A phenylalanine on a loop between helices is the most distinctive residue of this site, which belongs to a bacterial mRNA interferase toxin of the RelE/StbE family, from a type II toxin-antitoxin system. The helices around it mix hydrophobic side chains with lysines and arginines.

Target sequence: MKIDFDRTFNKAYKKRIFQNAKLVANTRNKIALFKENRYHPLLNDHALEGKLSHLRAFSVTGDFRIVYYPVSEDHVLFLDIGTHNQVY

Starting design, a 92-residue minibinder: MLKEKLKELMERAEKINEEKNIDVDLVVAKEDGELVYKQESDGYVKQGNQNNMPDFAIVIVEDPDTGEQYFEIVEGKDLIPFLKELIKKLEQ

Backbone model:
């Protein structure tokens, strides 16, 4: 699986994740799991609703999630990372 | 030996940030979140437990002239080769 990182994701990551080494590690570990098996139950991967129905999200740790666009079956674009209130 | 080479590469990355005006943010850590090394593009540096072999790194590079960015998750086995290549490209 190919993962690309949008500029908006990079900005959110630096603002919300990069400062906390535990969050950095948890995020890396969940991205690794996502690459291995995107349908793993711990990820709770799901489509978003309404205007964002073309996007999906999966859980990182606690209330944190990654929002992504499925470009194709083997290619995703990460768009945002944060808590429920930050990304919705 | 691996720790020594990694330390050398991290010192060179810090010089690039200062000399080339290219933003480099780097975190080197273990899977449990224990910090090994952190460098922020604003000049902040934090040394972690240097006795630990790192499991991964996060590398974020931005060229402020073009606005181009990239984000990389580098596994521990690839870390030394990756940093060598990155520094070589940035020192050009």
């Amino acid at each position: 699986m190919k993962i690309d990182f949008d500029r908006t994701f990079n900005k959110a990551y630096k603002k919300r994740i990069f400062q906390n080494a535990k969050l950095v590690a948890n995020t890396r570990n969940k991205i690794a799991l996502f690459k291995e098996n995107r349908y793993h139950p711990l990820l709770n991967d799901h489509a978003l609703e309404g205007k964002l129905s073309h996007l999906r999200a999966f859980s990182v740790t606690g209330d944190f999630r990654i929002v992504y666009y499925p470009v194709s079956e083997d290619h995703v674009l990460f768009l945002d990372i944060g808590t429920h209130n930050q990304v919705y | 030996m691996l720790k020594e080479k990694l330390k050398e590469l991290m010192e060179r990355a810090e010089k690039i940030n200062e000399e080339k005006n290219i933003d480099v943010d780097l975190v080197v850590a273990k899977e449990d979140g224990e910090l090994v090394y952190k460098q922020e593009s604003d000049g902040y540096v934090k040394q972690g437990n240097q006795n630990n072999m790192p499991d991964f790194a996060i590398v974020i590079v931005e060229d402020p002239d073009t606005g181009e960015q990239y984000f990389e998750i580098v596994e521990g086995k690839d870390l030394i080769p990756f940093l060598k290549e990155l520094i070589k490209k940035l020192e050009q």

All structures and binding outcomes here are computational estimates, and none has been measured.

The loop residue is target Phe18, and the binder meets it and the neighbouring helices mainly with side chains from its strands. Each round makes one or two substitutions in the binder and compares the result with the running best, initially the starting design.

Problem 1. What happens when Tyr70, on strand 5, changes to Met?

Solution. Predicted affinity increases, and Met70 is carried forward. Neither side chain keeps steady contact with the target. Elsewhere, binder Leu35 comes to rest against target Ala21, which suggests an indirect adjustment of the fit.

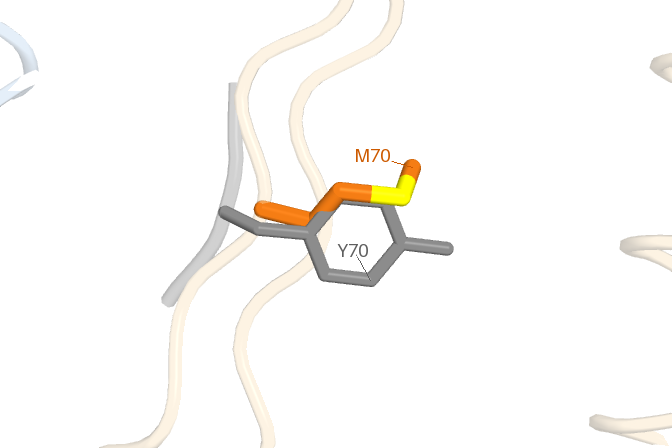
Tyr70 to Met, with the old side chain gray and the new one orange; target residues, blue in close-ups, are too distant to appear here. Only one of the repeated predictions is pictured each time, with dashes for its possible hydrogen bonds; a bond that most other predictions lack is treated as absent in the text.

Problem 2. How does Phe71 to Tyr, on strand 5, fare?

Solution. The predicted effect is strongly negative, so Phe71 stays. Its ring nestles among target Phe5, Phe9, Asn10 and Tyr13. Tyrosine keeps the aromatic neighbours but loses Asn10. Its added hydroxyl is probably hard to accommodate in this largely nonpolar patch.

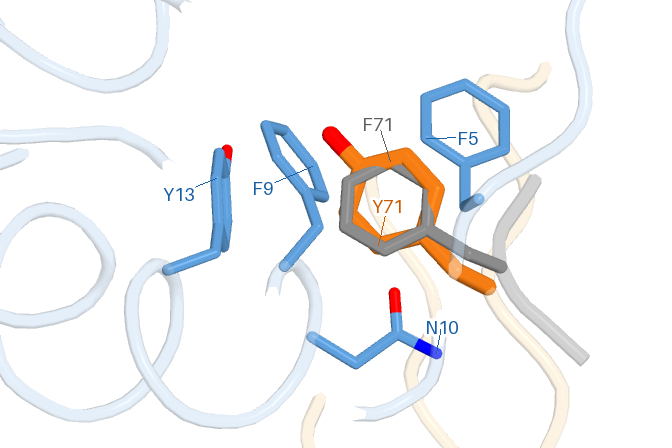
Phe71 to Tyr, with target Phe5, Phe9, Asn10 and Tyr13.

Problem 3. This round pairs Leu26 to Phe, on strand 1, with Glu40 to Lys, on strand 2. What follows?

Solution. Predicted affinity is essentially unchanged, and neither is kept. Position 26 still only grazes target Phe18, while Lys40 lies against that ring as glutamate does. Both offer methylene groups, which may matter more there than charge. Binder Lys38 gains a hydrogen bond to the backbone of target Gln19, without net benefit.

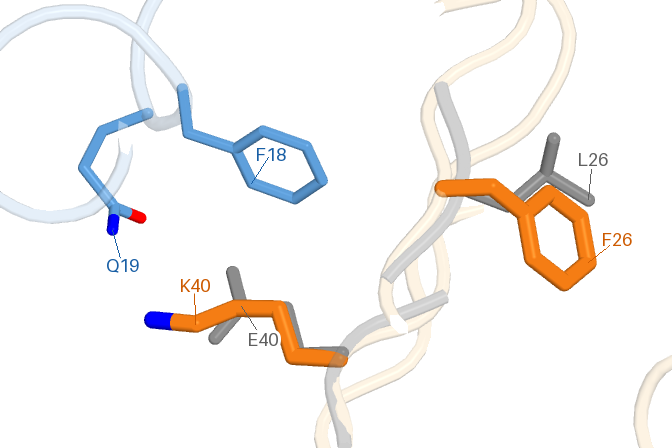
Glu40 to Lys and Leu26 to Phe, with target Phe18 and Gln19.

Problem 4. What comes of Glu40 to Asp together with Phe56 to Leu, on strand 4?

Solution. Predicted affinity decreases sharply, and both are dropped. In the running best, Glu40 touches target Phe18, and Phe56 covers target Val24, Ala25 and Arg28. The variant cannot be placed reliably on the target. Smaller side chains may leave gaps, but neither substitution can be blamed alone.

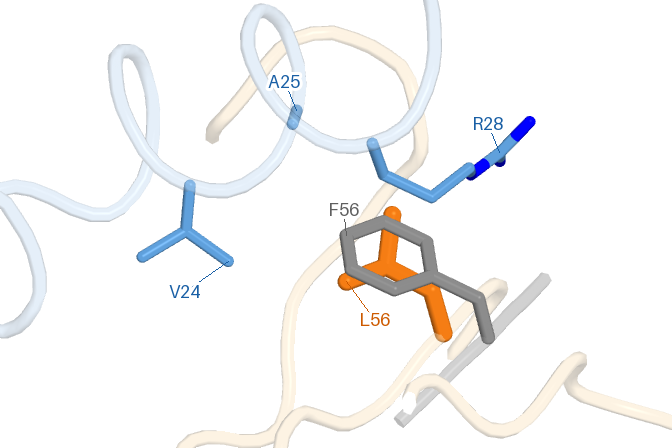
Phe56 to Leu, with target Val24, Ala25 and Arg28.

Problem 5. What does Gly33 to Met do in a binder loop?

Solution. It has a large negative predicted effect, and glycine remains. Gly33 skims target Ala21, Lys22 and Ala25, whereas the variant has no dependable bound arrangement. There may be no room for a side chain, or the loop may need backbone angles that favor glycine.

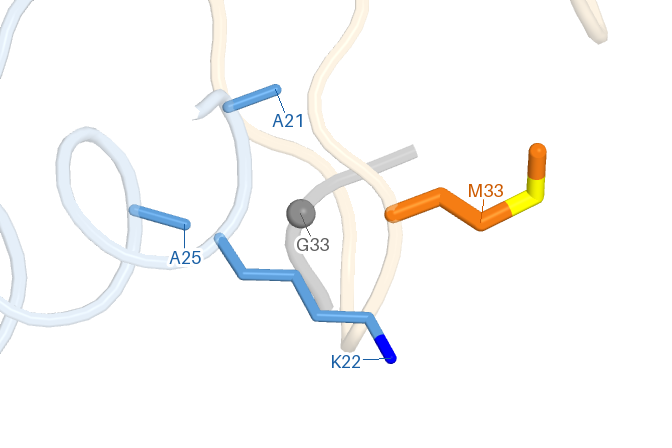
Gly33 to Met, laid onto the earlier design's pose, with target Ala21, Lys22 and Ala25.

Problem 6. How does the design respond to Ile60 to Trp, on strand 4?

Solution. Predicted affinity decreases steeply, so Ile60 stays. Isoleucine fits against target Tyr13, Lys14 and Phe18. Tryptophan retains Lys14 and reaches target Asn10 but loses both aromatic partners, presumably because its broad ring cannot occupy the same space.

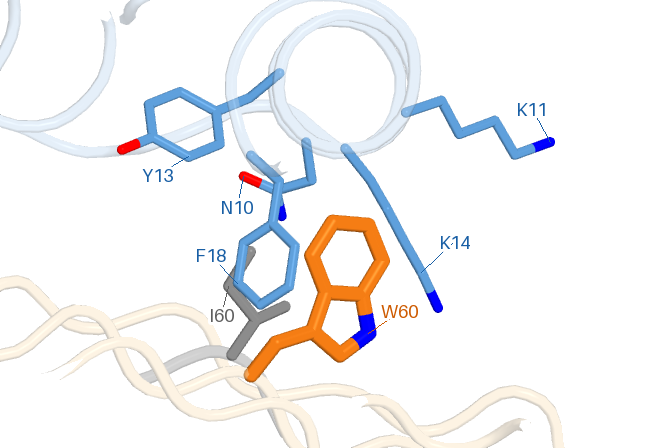
Ile60 to Trp, with target Asn10, Lys11, Tyr13, Lys14 and Phe18.

Problem 7. What is the effect of Lys38 to Gly, on strand 2?

Solution. The predicted effect is neutral, and the running best keeps Lys38. Lysine lies along target Phe18, while glycine makes no lasting contact. That interaction appears dispensable, perhaps because other binder residues also surround the ring.

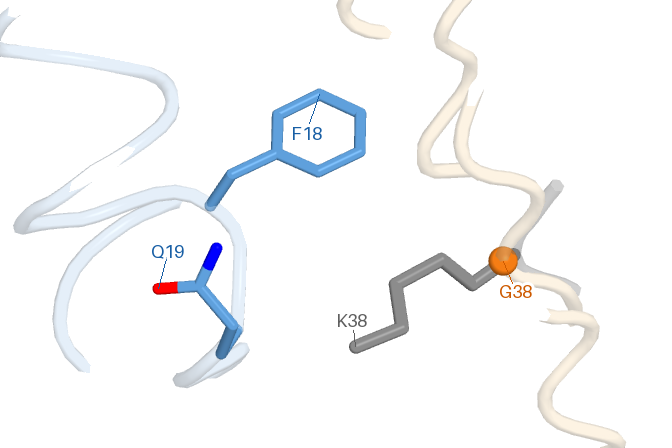
Lys38 to Gly, with target Phe18 and Gln19.

Problem 8. What if Leu26 changes to Val?

Solution. The predicted effect is positive, and Val26 joins the running best. Like leucine, it hardly reaches target Phe18, but neighbouring binder Val27 gains contact with target Val24. Valine's branched shape suits strands, so it may help position its neighbour.

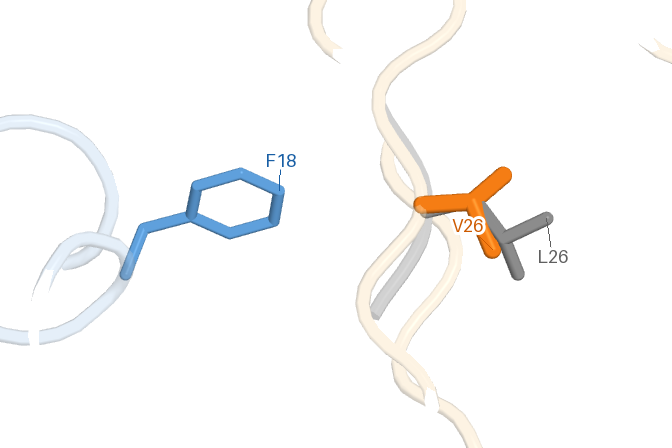
Leu26 to Val, with target Phe18.

Problem 9. What results from Val26 to Asp combined with Leu35 to Val, in a loop?

Solution. A large decrease in predicted affinity rules the pair out. Beforehand, Val26 is at the fringe of target Phe18 and Leu35 rests on target Ala21; afterwards, the binder's placement is uncertain. Aspartate may unsettle the strand, or valine may fall short of Ala21, and this round cannot separate the two.

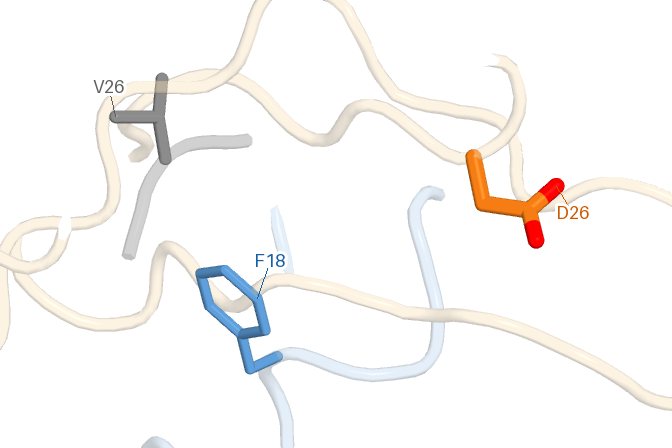
Val26 to Asp, laid onto the earlier design's pose, with target Phe18.

Problem 10. How does Ile60 to Pro turn out?

Solution. Its predicted effect is strongly negative, and Ile60 is retained. Isoleucine's fit against target Tyr13, Lys14 and Phe18 gives way to a complex too uncertain to interpret. Proline lacks a backbone amide hydrogen and restricts the chain, so it probably disrupts strand 4.

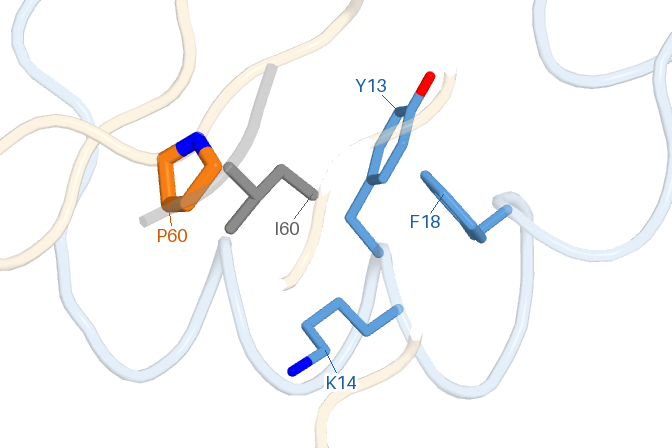
Ile60 to Pro, laid onto the earlier design's pose, with target Tyr13, Lys14 and Phe18.

Problem 11. What about Ile60 to Leu?

Solution. Predicted affinity holds about level, leaving Ile60 in place. Leucine preserves the contacts with target Lys14 and Phe18, though it loses Tyr13. Set beside tryptophan and proline, it suggests that this position needs a medium-sized hydrophobic residue compatible with a strand.

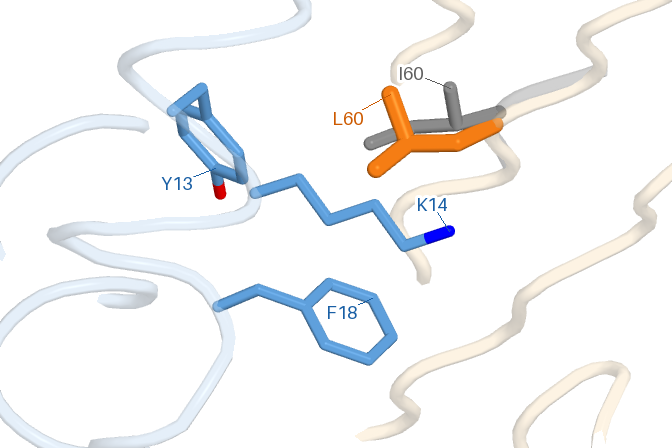
Ile60 to Leu, with target Tyr13, Lys14 and Phe18.

Problem 12. What does Asp25 to Met, on strand 1, bring?

Solution. Predicted affinity decreases, and Asp25 stays. Aspartate forms a salt bridge with target Lys14 and touches target Phe18. Methionine touches both but carries no charge, so nonpolar contact apparently fails to make up for the ion pair.

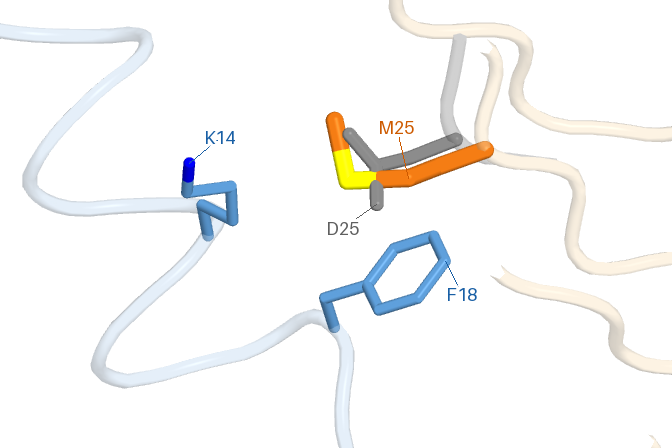
Asp25 to Met, with target Lys14 and Phe18.

Problem 13. This round combines Leu35 to Ala with Gln69 to Tyr, on strand 5. How does it compare?

Solution. The predicted effect is heavily negative, and neither is adopted. In the running best, Leu35 meets target Ala21, while Gln69 leans on target Arg7 and hydrogen-bonds to target Asn10. No trustworthy complex emerges for the variant. Lost reach at 35, added bulk at 69, or both could be responsible.

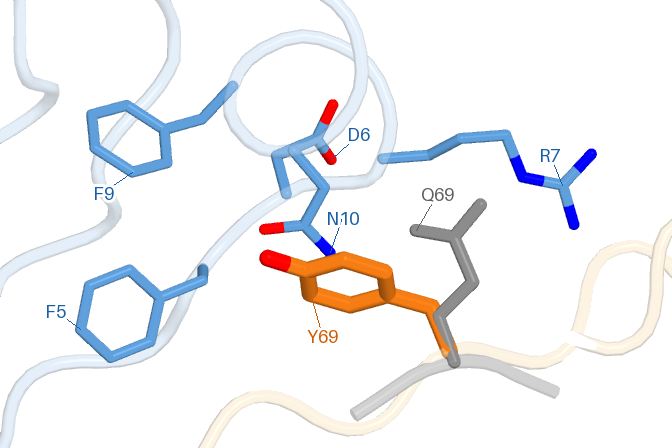
Gln69 to Tyr, laid onto the earlier design's pose, with target Phe5, Asp6, Arg7, Phe9 and Asn10.

Problem 14. What happens with Phe56 to Tyr?

Solution. Predicted affinity decreases greatly, so Phe56 remains. Tyrosine still meets target Val24 and Arg28 but trades packing against target Ala25 for a hydrogen bond to its backbone. Binder Glu31 and Leu35 lose their packing with target Arg28 and Ala21, respectively, and binder Gly67 loses its backbone hydrogen bond to target Arg7. Making room for the hydroxyl seems to disturb the wider interface.

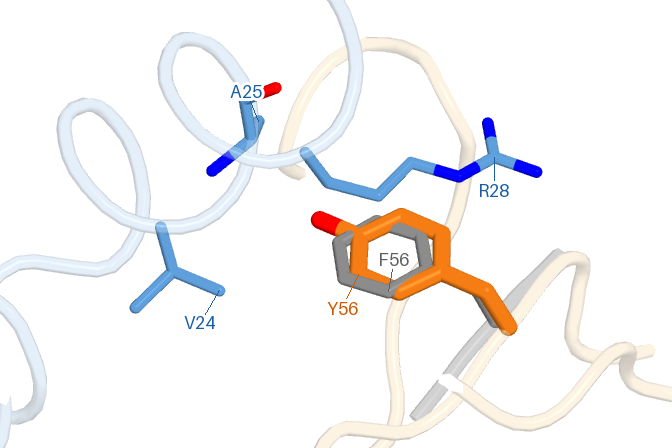
Phe56 to Tyr, with target Val24, Ala25 and Arg28.

Problem 15. How does Gln69 to Glu fare?

Solution. There is no clear change in predicted affinity, and glutamate is not kept. It preserves glutamine's contact with target Arg7 and hydrogen bond to target Asn10, and adds a salt bridge to Arg7. The cost of drawing charges away from water may cancel their attraction.

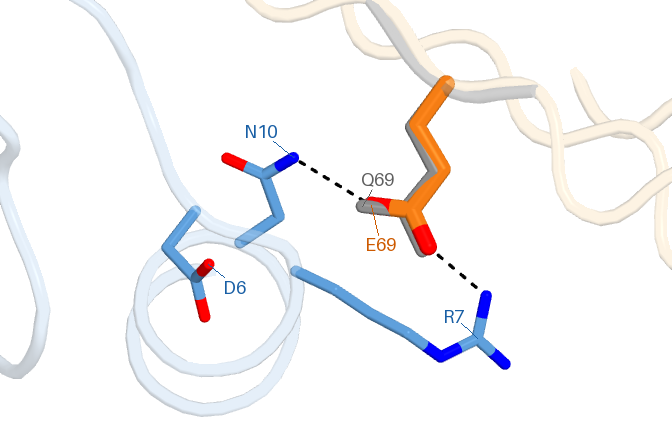
Gln69 to Glu, with target Asp6, Arg7 and Asn10.

Problem 16. What follows from Gln39 to Tyr, on strand 2, together with Gln69 to Ser?

Solution. Predicted affinity increases, and both enter the running best. Position 39 only brushes target Phe18, before and after. Serine maintains the contact with target Arg7 and the hydrogen bond to target Asn10, while binder Gly67 loses its backbone hydrogen bond to Arg7. These contacts do not explain the gain, and neither substitution can be credited alone.

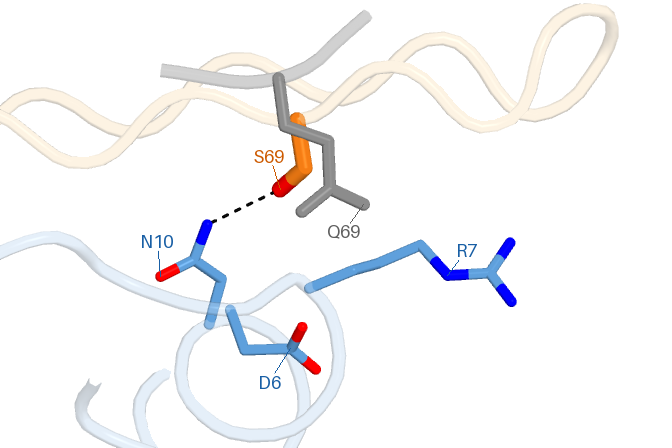
Gln69 to Ser, with target Asp6, Arg7 and Asn10.

Problem 17. What is the outcome of Val27 to Met, on strand 1, plus Phe56 to Arg?

Solution. The pair has a large negative predicted effect and is discarded. Val27 ordinarily touches target Phe18 and Val24, and Phe56 covers target Val24, Ala25 and Arg28, but the variant finds no convincing placement. Arginine may be repelled by Arg28, and methionine may crowd its neighbours; either could contribute.

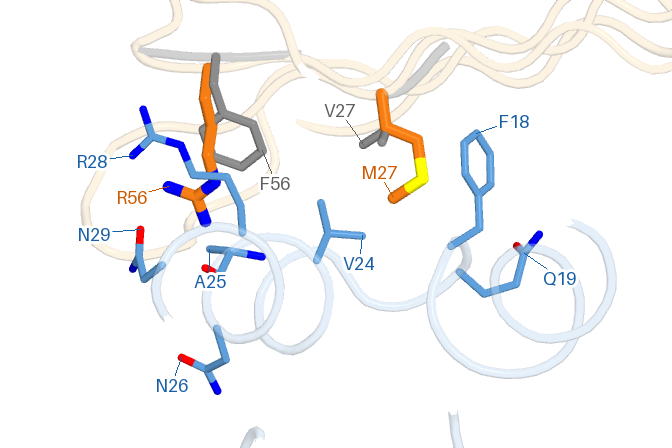
Phe56 to Arg and Val27 to Met, with target residues including Phe18, Val24, Ala25 and Arg28.

Problem 18. What does Glu62 to Phe, on strand 4, do?

Solution. Predicted affinity stays much the same, so Glu62 is retained. Glutamate is only marginally in touch with target Asn10, Lys11 and Lys14, whereas phenylalanine settles against Lys11. Target Lys14 gains packing with binder Asp25 and a salt bridge with binder Glu40 but parts from binder Ile60. The gains and the loss may offset each other.

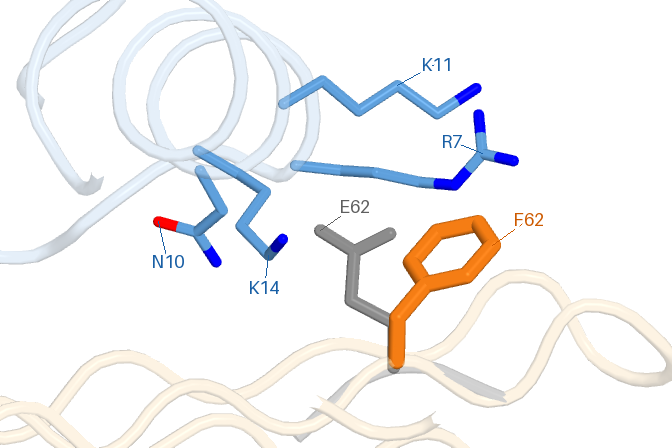
Glu62 to Phe, with target Arg7, Asn10, Lys11 and Lys14.

Problem 19. What comes of Lys30 to Leu, in a loop, alongside Glu62 to Gln?

Solution. The predicted effect is roughly neutral, and neither is carried forward. Both positions stay peripheral, 30 near target Ala25 and 62 near target Asn10, Lys11 and Lys14. Lys14 again gains packing with binder Asp25 and a salt bridge with binder Glu40. Perhaps balancing this, binder Glu31 loses its packing with target Arg28, and binder Lys38 loses a hydrogen bond to target Gln19.

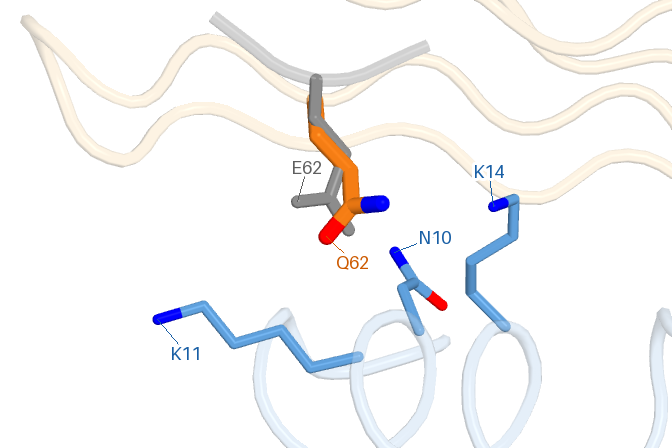
Glu62 to Gln, with target Asn10, Lys11 and Lys14.

The best design overall comes from round 16 and carries Leu26 to Val, Gln39 to Tyr, Gln69 to Ser and Tyr70 to Met. Its predicted affinity is far above that of the start, and its interface is modelled with confidence.

Final sequence: MLKEKLKELMERAEKINEEKNIDVDVVVAKEDGELVYKYESDGYVKQGNQNNMPDFAIVIVEDPDTGESMFEIVEGKDLIPFLKELIKKLEQ

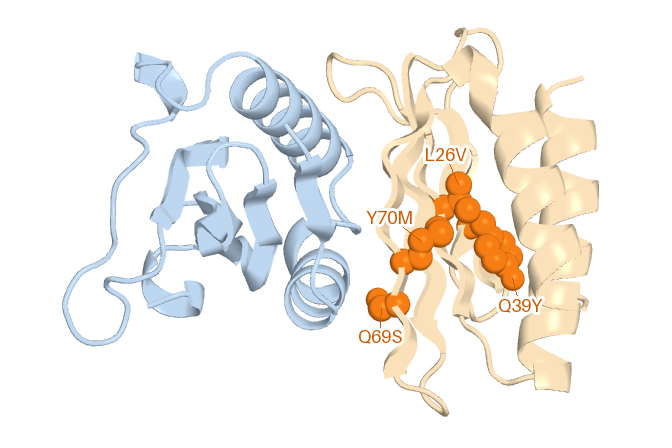
The whole final complex, with the target pale blue, the binder pale orange and the side chains that differ from the start as orange spheres.

The predictions favor a hydrophobic strand surface closely fitted to this target. Binder Phe56 covers target Val24, Ala25 and Arg28, and binder Phe71 joins target Phe5, Phe9 and Tyr13; both positions strongly prefer phenylalanine to tyrosine. Position 60 suits isoleucine or leucine against target Lys14 and Phe18. Binder Val27, Leu35, Ile58 and Ile73 complete the nonpolar surface, though none is tested alone.

Around that surface, the predictions favor an acidic residue at 25 to pair with target Lys14. Binder Glu31 and Glu75 form modelled salt bridges with target Arg28, of untested importance. At 69, glutamine, glutamate and serine all hydrogen-bond to target Asn10, with serine faring best when accompanied by binder Tyr39. Val26 and Met70 are also favored in the binder despite little direct contact, while positions 38 and 62 tolerate the changes tried.

The predictions argue against hydroxyls on the rings at 56 and 71, tryptophan or proline at 60, and methionine in place of binder Gly33 or Asp25. An extra hydrogen bond or salt bridge does not by itself raise predicted affinity, and preserving the existing fit appears to matter more.